Designing an antibody Fv against a LuxR-related regulator

The target is a LuxR C-terminal-related transcriptional regulator from Cytophagales, possibly just one domain of it. Its site is a loop with neighbouring helical surfaces, offering hydrophobic side chains, backbone groups and charges of both signs. Nothing here has been measured: every structure and every effect on binding is a computed prediction.

Target sequence: MRKIKEEVVLTSREKEVLGLILKEFTAREIADKLFIAQSTVETHRKNLIHKTGVRNTMGLVKYGVEHGF

Starting Fv: VH: EVQLQQPGPVLVKPGPSVKISCKASGFTFTEYVIHWVKQSHGKSLEWIGLVNLKDLETYYNQQFKGKATLTVDTSSSTAYMDLNSLTSEDSAVYYCTRIKSGSQYMDVWGTGTTVTVSS VL: QIVLTQSPALMAASPGEKVTITCSVSSSVSTEYFHWYQQKSETSPKPWIYGASNLASGVPVRFSGSGSGTSYSLTISSMEAEDAATYYCQQKRGHQLTFGGGTKLEIK

The predicted pose of the binder on its target:
Amino acid sequence: MRKIKEEVVLTSREKEVLGLILKEFTAREIADKLFIAQSTVETHRKNLIHKTGVRNTMGLVKYGVEHGF
Amino acid sequence: EVQLQQPGPVLVKPGPSVKISCKASGFTFTEYVIHWVKQSHGKSLEWIGLVNLKDLETYYNQQFKGKATLTVDTSSSTAYMDLNSLTSEDSAVYYCTRIKSGSQYMDVWGTGTTVTVSS
Amino acid sequence: QIVLTQSPALMAASPGEKVTITCSVSSSVSTEYFHWYQQKSETSPKPWIYGASNLASGVPVRFSGSGSGTSYSLTISSMEAEDAATYYCQQKRGHQLTFGGGTKLEIK
């Protein structure tokens, strides 16, 4: 089964984190806003990169703009 | 209707523990962070700690570490606070309250539970 | 630990008077993380002003909030009997929250 055919399914927390990345908040600021650890924010960022197939955070910004986040 | 229901007043003896429930209704429980607040005899409010219902993380006011334990039962939409080693200094009204994930203020407060530790 | 100091602790105002309650914070906090709550006798606190200056749902427009950094205030442009209550400021830094000691506002 090809992974490209699977829909990108972001968790509600991943969507929240992506939205805050687009607003240029740092990982620490995101952690503060969501009441989670900074390491948890970094885990969500890594999962976002994996699920969307982008290379880095700049790619996440482009992805988020293109998909209406 | 959005509610955080707590038990009515409790009278307890010094030494053992008490467990206070906070039953949520009328909203998606996991979209919120539950905080606990102590109000000593009609005066100061003290933040005890929080439980994040989505990420299952907890954070405590250092003054309440070892005194309070925060847990949650997601299947019943209920948060709990356990107060151990009770003394008269624990006599207070205890509130649970919620903050929506991404929000910064406590928008709904529980009904409050008055704990009286008999001397 | 961040300490919030409210002033005055107790005050009274006649109907129609302007009321100002202050909250001093021991070190600078972001306005986004600064809030006011109202508590009437025998009831739970209610959100009143959030993010220093935004009125919570149902709060009369005679209320306003201002401030930044270490100095914040809550103002009632014209006191009403229903405004008699205790007002608490609150701040957040990281995951730690603290409250002010409260200002009890009575009607004359």
């Amino acid at each position: 089964m090809r992974k490209i055919k699977e829909e990108v399914v972001l968790t509600s927390r991943e969507k929240e984190v992506l939205g805050l990345i687009l607003k240029e908040f740092t990982a620490r600021e995101i952690a503060d806003k969501l009441f989670i650890a900074q390491s948890t924010v970094e885990t969500h960022r890594k999962n976002l990169i994996h699920k969307t197939g982008v290379r880095n955070t700049m790619g996440l910004v482009k992805y988020g703009v293109e998909h209406g986040f | 209707e959005v509610q955080l229901q707590q038990p009515g007043p409790v009278l307890v003896k010094p030494g053992p523990s008490v467990k206070i429930s906070c039953k949520a209704s009328g909203f998606t429980f996991t979209e919120y962070v539950i905080h606990w607040v102590k109000q000593s005899h009609g005066k100061s409010l003290e933040w005890i700690g929080l439980v994040n219902l989505k990420d299952l993380e907890t954070y405590y006011n250092q003054q309440f570490k070892g005194k309070a334990t925060l847990t949650v039962d997601t299947s019943s939409s209920t948060a709990y606070m356990d107060l151990n080693s009770l003394t008269s200094e624990d006599s207070a009204v205890y509130y649970c309250t919620r903050i929506k994930s991404g929000s910064q203020y406590m928008d709904v407060w529980g009904t409050g539970t008055t704990v009286t530790v008999s001397s | 630990q961040i300490v919030l100091t409210q002033s005055p602790a107790l005050m009274a105002a006649s109907p129609g008077e302007k009321v100002t309650i202050t909250c001093s914070v021991s070190s600078s906090v972001s306005t986004e993380y600064f809030h006011w709550y109202q508590q009437k006798s025998e009831t739970s606190p209610k959100p009143w002003i959030y993010g220093a200056s935004n009125l919570a749902s149902g709060v009369p427009v005679r209320f306003s909030g201002s401030g930044s950094g270490t100095s914040y205030s809550l103002t009632i442009s014209s006191m009403e009997a229903e405004d008699a209550a205790t007002y608490y400021c609150q701040q957040k830094r990281g995951h730690q929250l603290t409250f002010g000691g409260g200002t009890k506002l009575e009607i004359k």

Numbering runs sequentially along each chain rather than following an antibody scheme. The target loop comprises F35, I36 and A37, while helices supply S12, R13, E16, A31 to L34, T40 and H44. At the start, CDR-H2 of VH reaches from the loop to target R13 and E16, CDR-L3 of VL meets target D32 and the loop, and both chains surround target F35.

1. In this binder, VH L50→H / VH Y59→D / VL K92→R is predicted to boost binding. VH H50 in CDR-H2 lies against target F35, as leucine did. VL R92 in CDR-L3 keeps lysine's contact with that ring and its hydrogen bond to the target D32 backbone. VH D59 gives up tyrosine's contacts with target I36 and A37, while VL H95 gains a hydrogen bond to the target A31 backbone. The flat histidine and arginine groups may suit an aromatic neighbour, but no replacement can be credited alone. All three are carried forward in the best design so far.

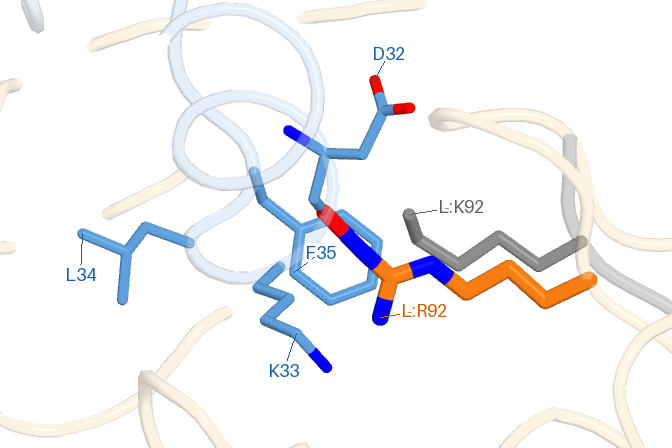
VL K92→R beside target D32, K33, L34 and F35, with the old side chain gray, the new one orange and target residues blue. Here and below, any dashes link polar atoms that lie close in one sampled model; the description keeps to bonds found in a majority of the models.

2. The bottom line on VH E57→K / VL Y33→Q / VL R92→M is much poorer predicted binding. VH E57 in CDR-H2 had hydrogen bonded to target T40 and the A37 backbone, and lysine cannot accept hydrogen bonds as a carboxylate does. Methionine also lacks the donor that VL R92 offers target D32, whereas VL Y33 in CDR-L1 only grazed target K33. The variant cannot be placed reliably, so these explanations are inferred from the old contacts.

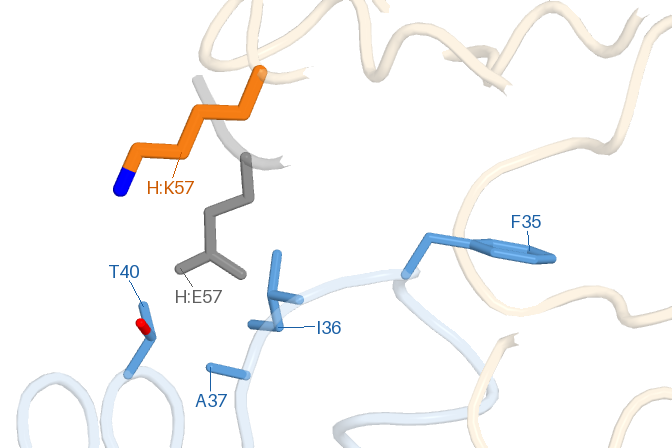
VH E57→K near target F35, I36, A37 and T40.

3. The design under evaluation has VH E31→Q / VH N52→S / VH D55→M and is expected to bind far more loosely than the best design so far. Glutamine removes a CDR-H1 negative charge near target E16, which ought to ease repulsion. In CDR-H2, however, serine may be too short for asparagine's hydrogen bonds to target R13 and the L34 and F35 backbone. Methionine cannot reproduce aspartate's salt bridge to target R13 or its hydrogen bond to H44. No dependable arrangement emerges.

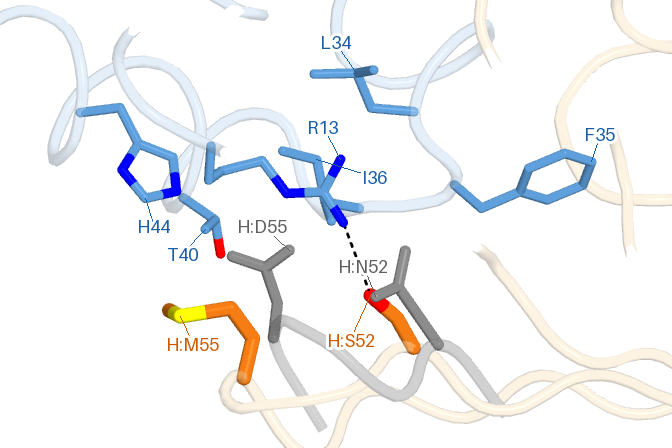
VH D55→M / VH N52→S with target R13, L34, F35, I36, T40 and H44.

4. Here VH N52→V / VH D55→E / VH E57→Y reduces predicted binding. VH E55 retains the links to target R13 and H44. VH V52 and Y57 both rest against target F35 and I36, but the hydrogen bonds of their predecessors disappear. Extra hydrophobic contact apparently does not repay the loss of polar partners for the loop backbone.

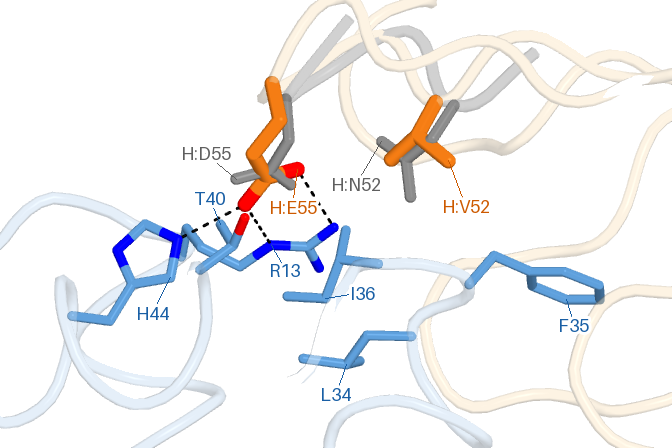
VH D55→E / VH N52→V around target R13, F35, I36 and H44.

5. For VH E31→R / VH K54→E / VH S103→P, the modelled result is much poorer binding, with no trustworthy placement. VH K54 in CDR-H2 had formed a salt bridge with target E16 and a hydrogen bond with S12. Glutamate turns that attraction into likely repulsion, which the new positive charge at VH 31 does not appear to offset. VH S103 only brushed target K33, though proline could constrain CDR-H3.

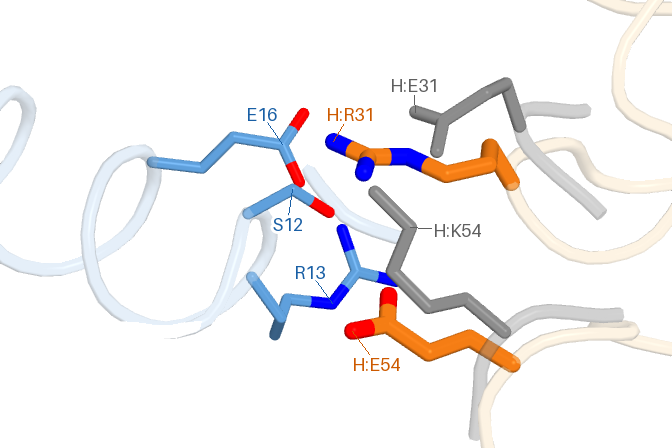
VH K54→E / VH E31→R near target S12, R13 and E16, with the variant laid onto the earlier design's pose.

6. With VH H50→V / VH K54→Y / VH D55→L, the binder is predicted to hold the target far more loosely than the best design so far. Its position on the target is uncertain. The replacements remove the charges that paired with target E16 and R13 and shrink a side chain beside target F35. Uncharged, largely hydrophobic groups are probably a poor match for this charged helix face.

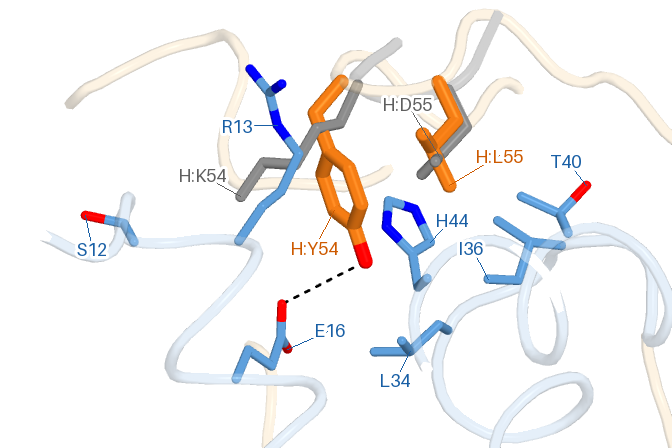
VH D55→L / VH K54→Y facing target S12, R13, E16, I36 and H44.

7. In this design, VH N52→D / VH E57→K / VL H95→G sharply reduces computed binding. VL H95 in CDR-L3 had hydrogen bonded to the backbone of target A31 and I36 while touching D32, F35 and I36, and glycine deletes that side chain. Aspartate at VH 52 loses the amide donor, and lysine again displaces the acceptor at VH 57. Without a reliable model of the complex, the blame cannot be divided.

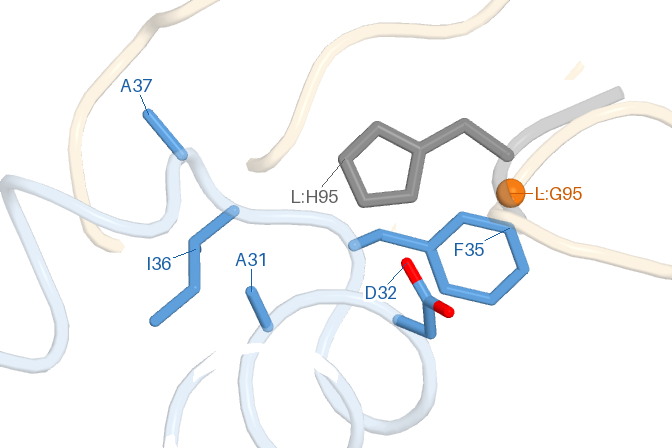
VL H95→G beside target A31, D32, F35, I36 and A37, with the variant laid onto the earlier design's pose.

8. The forecast for VH N52→S / VH K54→R / VL G94→L is much poorer binding, and the Fv finds no convincing placement. Arginine preserves the positive charge facing target E16, but serine again shortens the hydrogen-bonding side chain at VH 52. VL G94 scarcely met target D32, yet leucine could crowd CDR-L3 or restrict its backbone. The old contacts do not single out a cause.

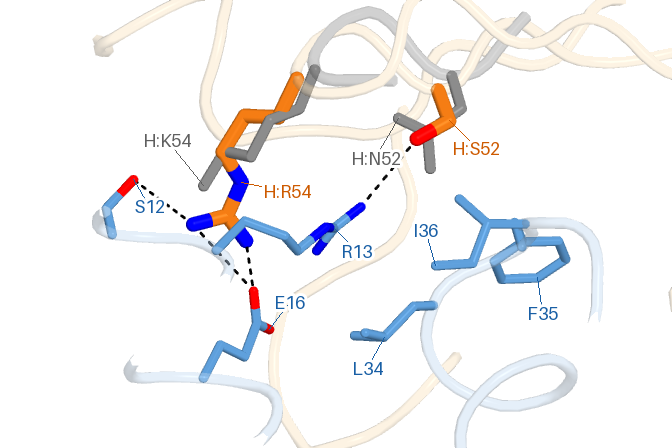
VH K54→R / VH N52→S with target S12, R13, E16, L34 and F35.

9. Next comes VH E31→S / VH H50→L / VL R92→K, predicted to be a looser binder than the best design so far. The Fv sits differently: VH L50 meets target V9 and VL K92 forms a salt bridge with target E7, whereas their predecessors flanked F35. VH S31 makes no lasting contact. H50 and R92 may help hold the earlier arrangement, although the starting design reached F35 with leucine and lysine, so those two reversions alone do not explain the move.

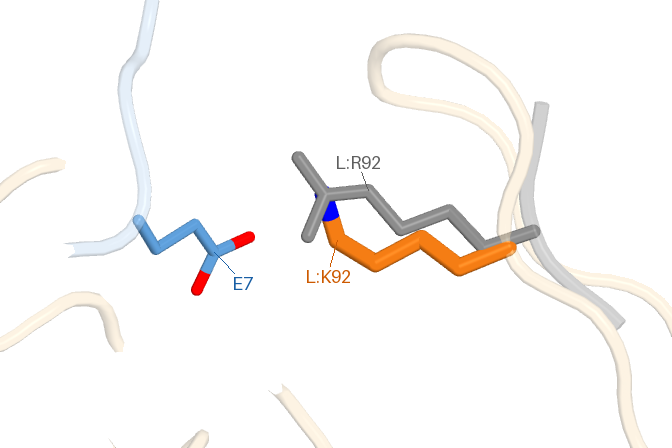
VL R92→K beside target E7, with the old binder laid onto the new pose.

10. In this binder, VH H35→V / VH K54→R / VH D55→E is expected to boost binding. VH R54 keeps the salt bridge to target E16 but drops the hydrogen bond to S12. VH E55 keeps its links to target R13 and H44 and now also lies along R13, though it leaves T40. VH V35 in CDR-H1 loses histidine's contact with target F35, and VH N52 loses its hydrogen bonds to target R13 and the F35 backbone. Longer charged side chains may fit the helix better, but the contacts do not clearly account for the gain. R54 and E55 each appeared in an unsuccessful design, so context seems to matter. All three replacements are carried forward in the new best design so far.

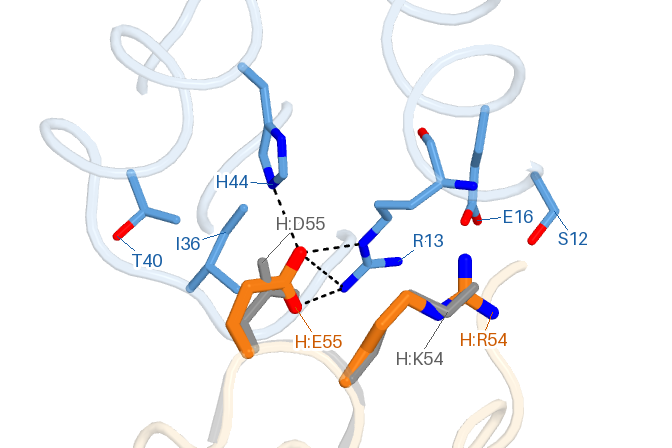
VH D55→E / VH K54→R with target S12, R13, E16, I36, T40 and H44.

11. The bottom line on VH E55→D / VL Y33→I / VL R92→W is far poorer predicted binding, with no well-defined complex. Aspartate paired with target R13 in earlier designs, so it is an unconvincing sole cause. Bulky tryptophan may fail to fit where VL R92 met target F35 and the D32 backbone. VL Y33 had only slight contact with target D32 and K33.

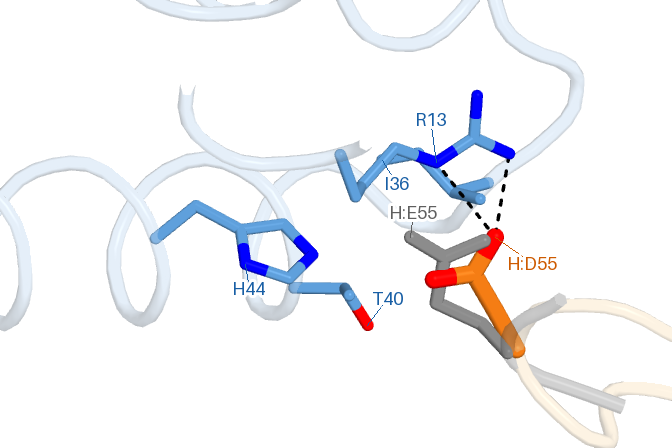
VH E55→D near target R13, I36, T40 and H44.

12. The design carrying VH N52→V / VH E57→M / VL G94→K is modelled as a looser binder than the best design so far. VH V52 still touches target F35 but loses the hydrogen bond to the L34 backbone. VH M57 covers target I36 and A37 without glutamate's hydrogen bonds to A37 and T40. VL K94 stays marginal to target D32 and forms no salt bridge. As in design 4, hydrophobic contact seems an inadequate substitute for hydrogen bonding here.

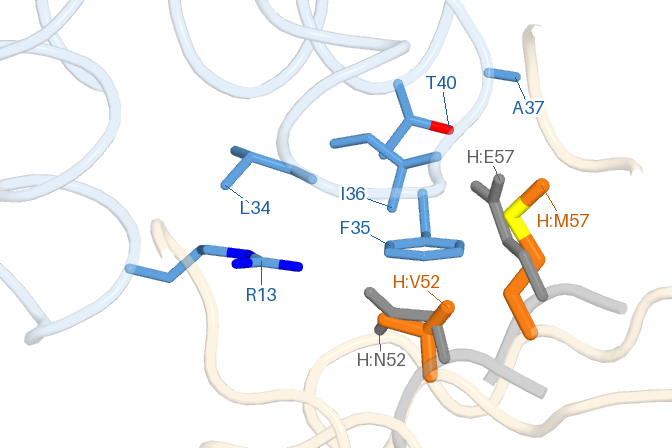
VH E57→M / VH N52→V along target L34, F35, I36, A37 and T40.

13. Here VH H50→N / VH R54→K / VH I99→V reduces predicted binding. VH K54 recovers the hydrogen bond to target S12 but lacks the salt bridge to E16, although lysine made it in earlier designs. VH N50 and, in CDR-H3, VH V99 both still touch target F35. The missing charge pair and the smaller side chains around the ring are each plausible costs.

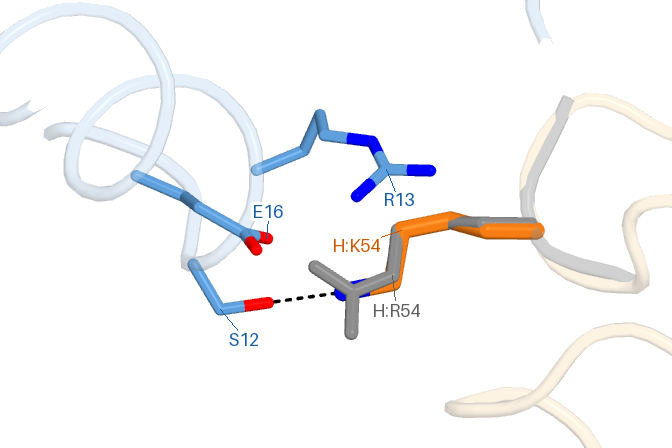
VH R54→K beside target S12, R13 and E16.

14. For VH R54→E / VL R92→S / VL G94→Y, the computed outcome is much poorer binding. VH E54 touches target R13 without forming a salt bridge, and the pairing with E16 is gone. VL S92 loses its hold on target D32 and F35. VL Y94 only skims target R28 and D32, and a new contact between VL L97 and target F35 does not rescue the design. Together with design 5, this suggests that VH 54 should complement target E16 rather than R13.

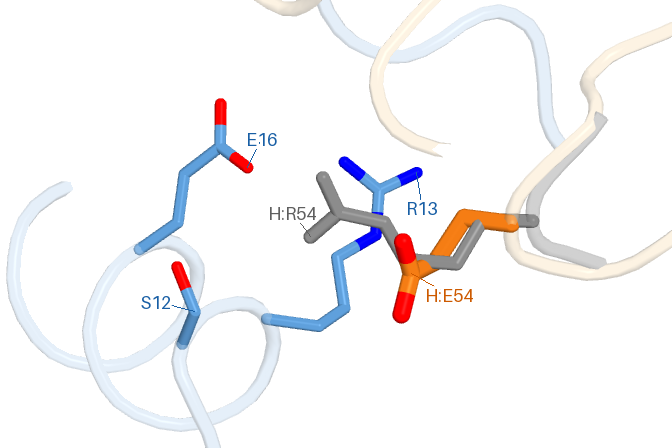
VH R54→E beside target S12, R13 and E16.

15. With VH E55→M / VH E57→D / VL R92→I, the Fv is predicted to bind far more loosely than the best design so far. VH D57 preserves the hydrogen bonds to target A37 and T40. VH M55 still touches target R13 and I36 but loses the salt bridge and the bond to H44, while VL I92 touches target F35 without bonding to D32. Elsewhere, the salt bridge from VL E32 to target K33 and the bond from VL H95 to target A31 disappear. New hydrogen bonds from VH N52 and Q104 to the target backbone seem insufficient compensation.

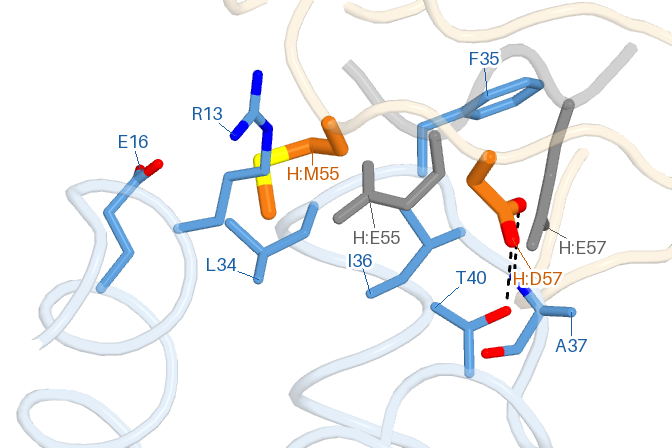
VH E57→D / VH E55→M with target R13, F35, I36, A37 and T40.

Design 10 is the best overall, combining VH H35→V / L50→H / K54→R / D55→E / Y59→D with VL K92→R. It is predicted to bind far better than the starting Fv, and its interface is modelled with moderate confidence.

Final Fv: VH: EVQLQQPGPVLVKPGPSVKISCKASGFTFTEYVIVWVKQSHGKSLEWIGHVNLRELETDYNQQFKGKATLTVDTSSSTAYMDLNSLTSEDSAVYYCTRIKSGSQYMDVWGTGTTVTVSS VL: QIVLTQSPALMAASPGEKVTITCSVSSSVSTEYFHWYQQKSETSPKPWIYGASNLASGVPVRFSGSGSGTSYSLTISSMEAEDAATYYCQQRRGHQLTFGGGTKLEIK

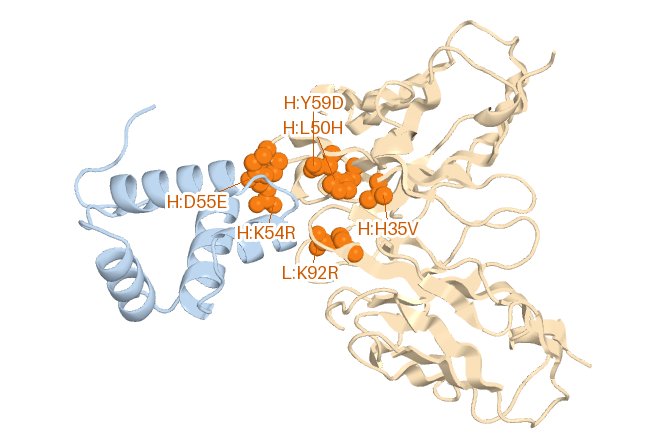
The whole final complex, with the target pale blue, the binder pale orange and side chains that differ from the start as orange spheres.

The predictions favor enclosing target F35 with VH V33, H50, N52 and I99 and VL R92 and H95, while supplying polar partners for the surrounding backbone. That means asparagine at VH 52 for target L34, a carboxylate at VH 57 for target A37 and T40, arginine at VL 92 for target D32, and histidine at VL 95 for target A31 and I36. They also favor complementary charges: positive at VH 54 for target E16, negative at VH 55 for target R13 and H44, and negative at VL 32 for target K33. Arginine and glutamate are the best pairing seen at VH 54 and 55.

Because every design changes several positions, these preferences are inferences. The predictions argue against reversing the charge at VH 54 or 57, placing hydrophobic side chains at VH 52, 55 or 57, and giving up VL R92. This target appears to want close contact around its hydrophobic loop with the neighbouring hydrogen bonds and salt bridges kept in place.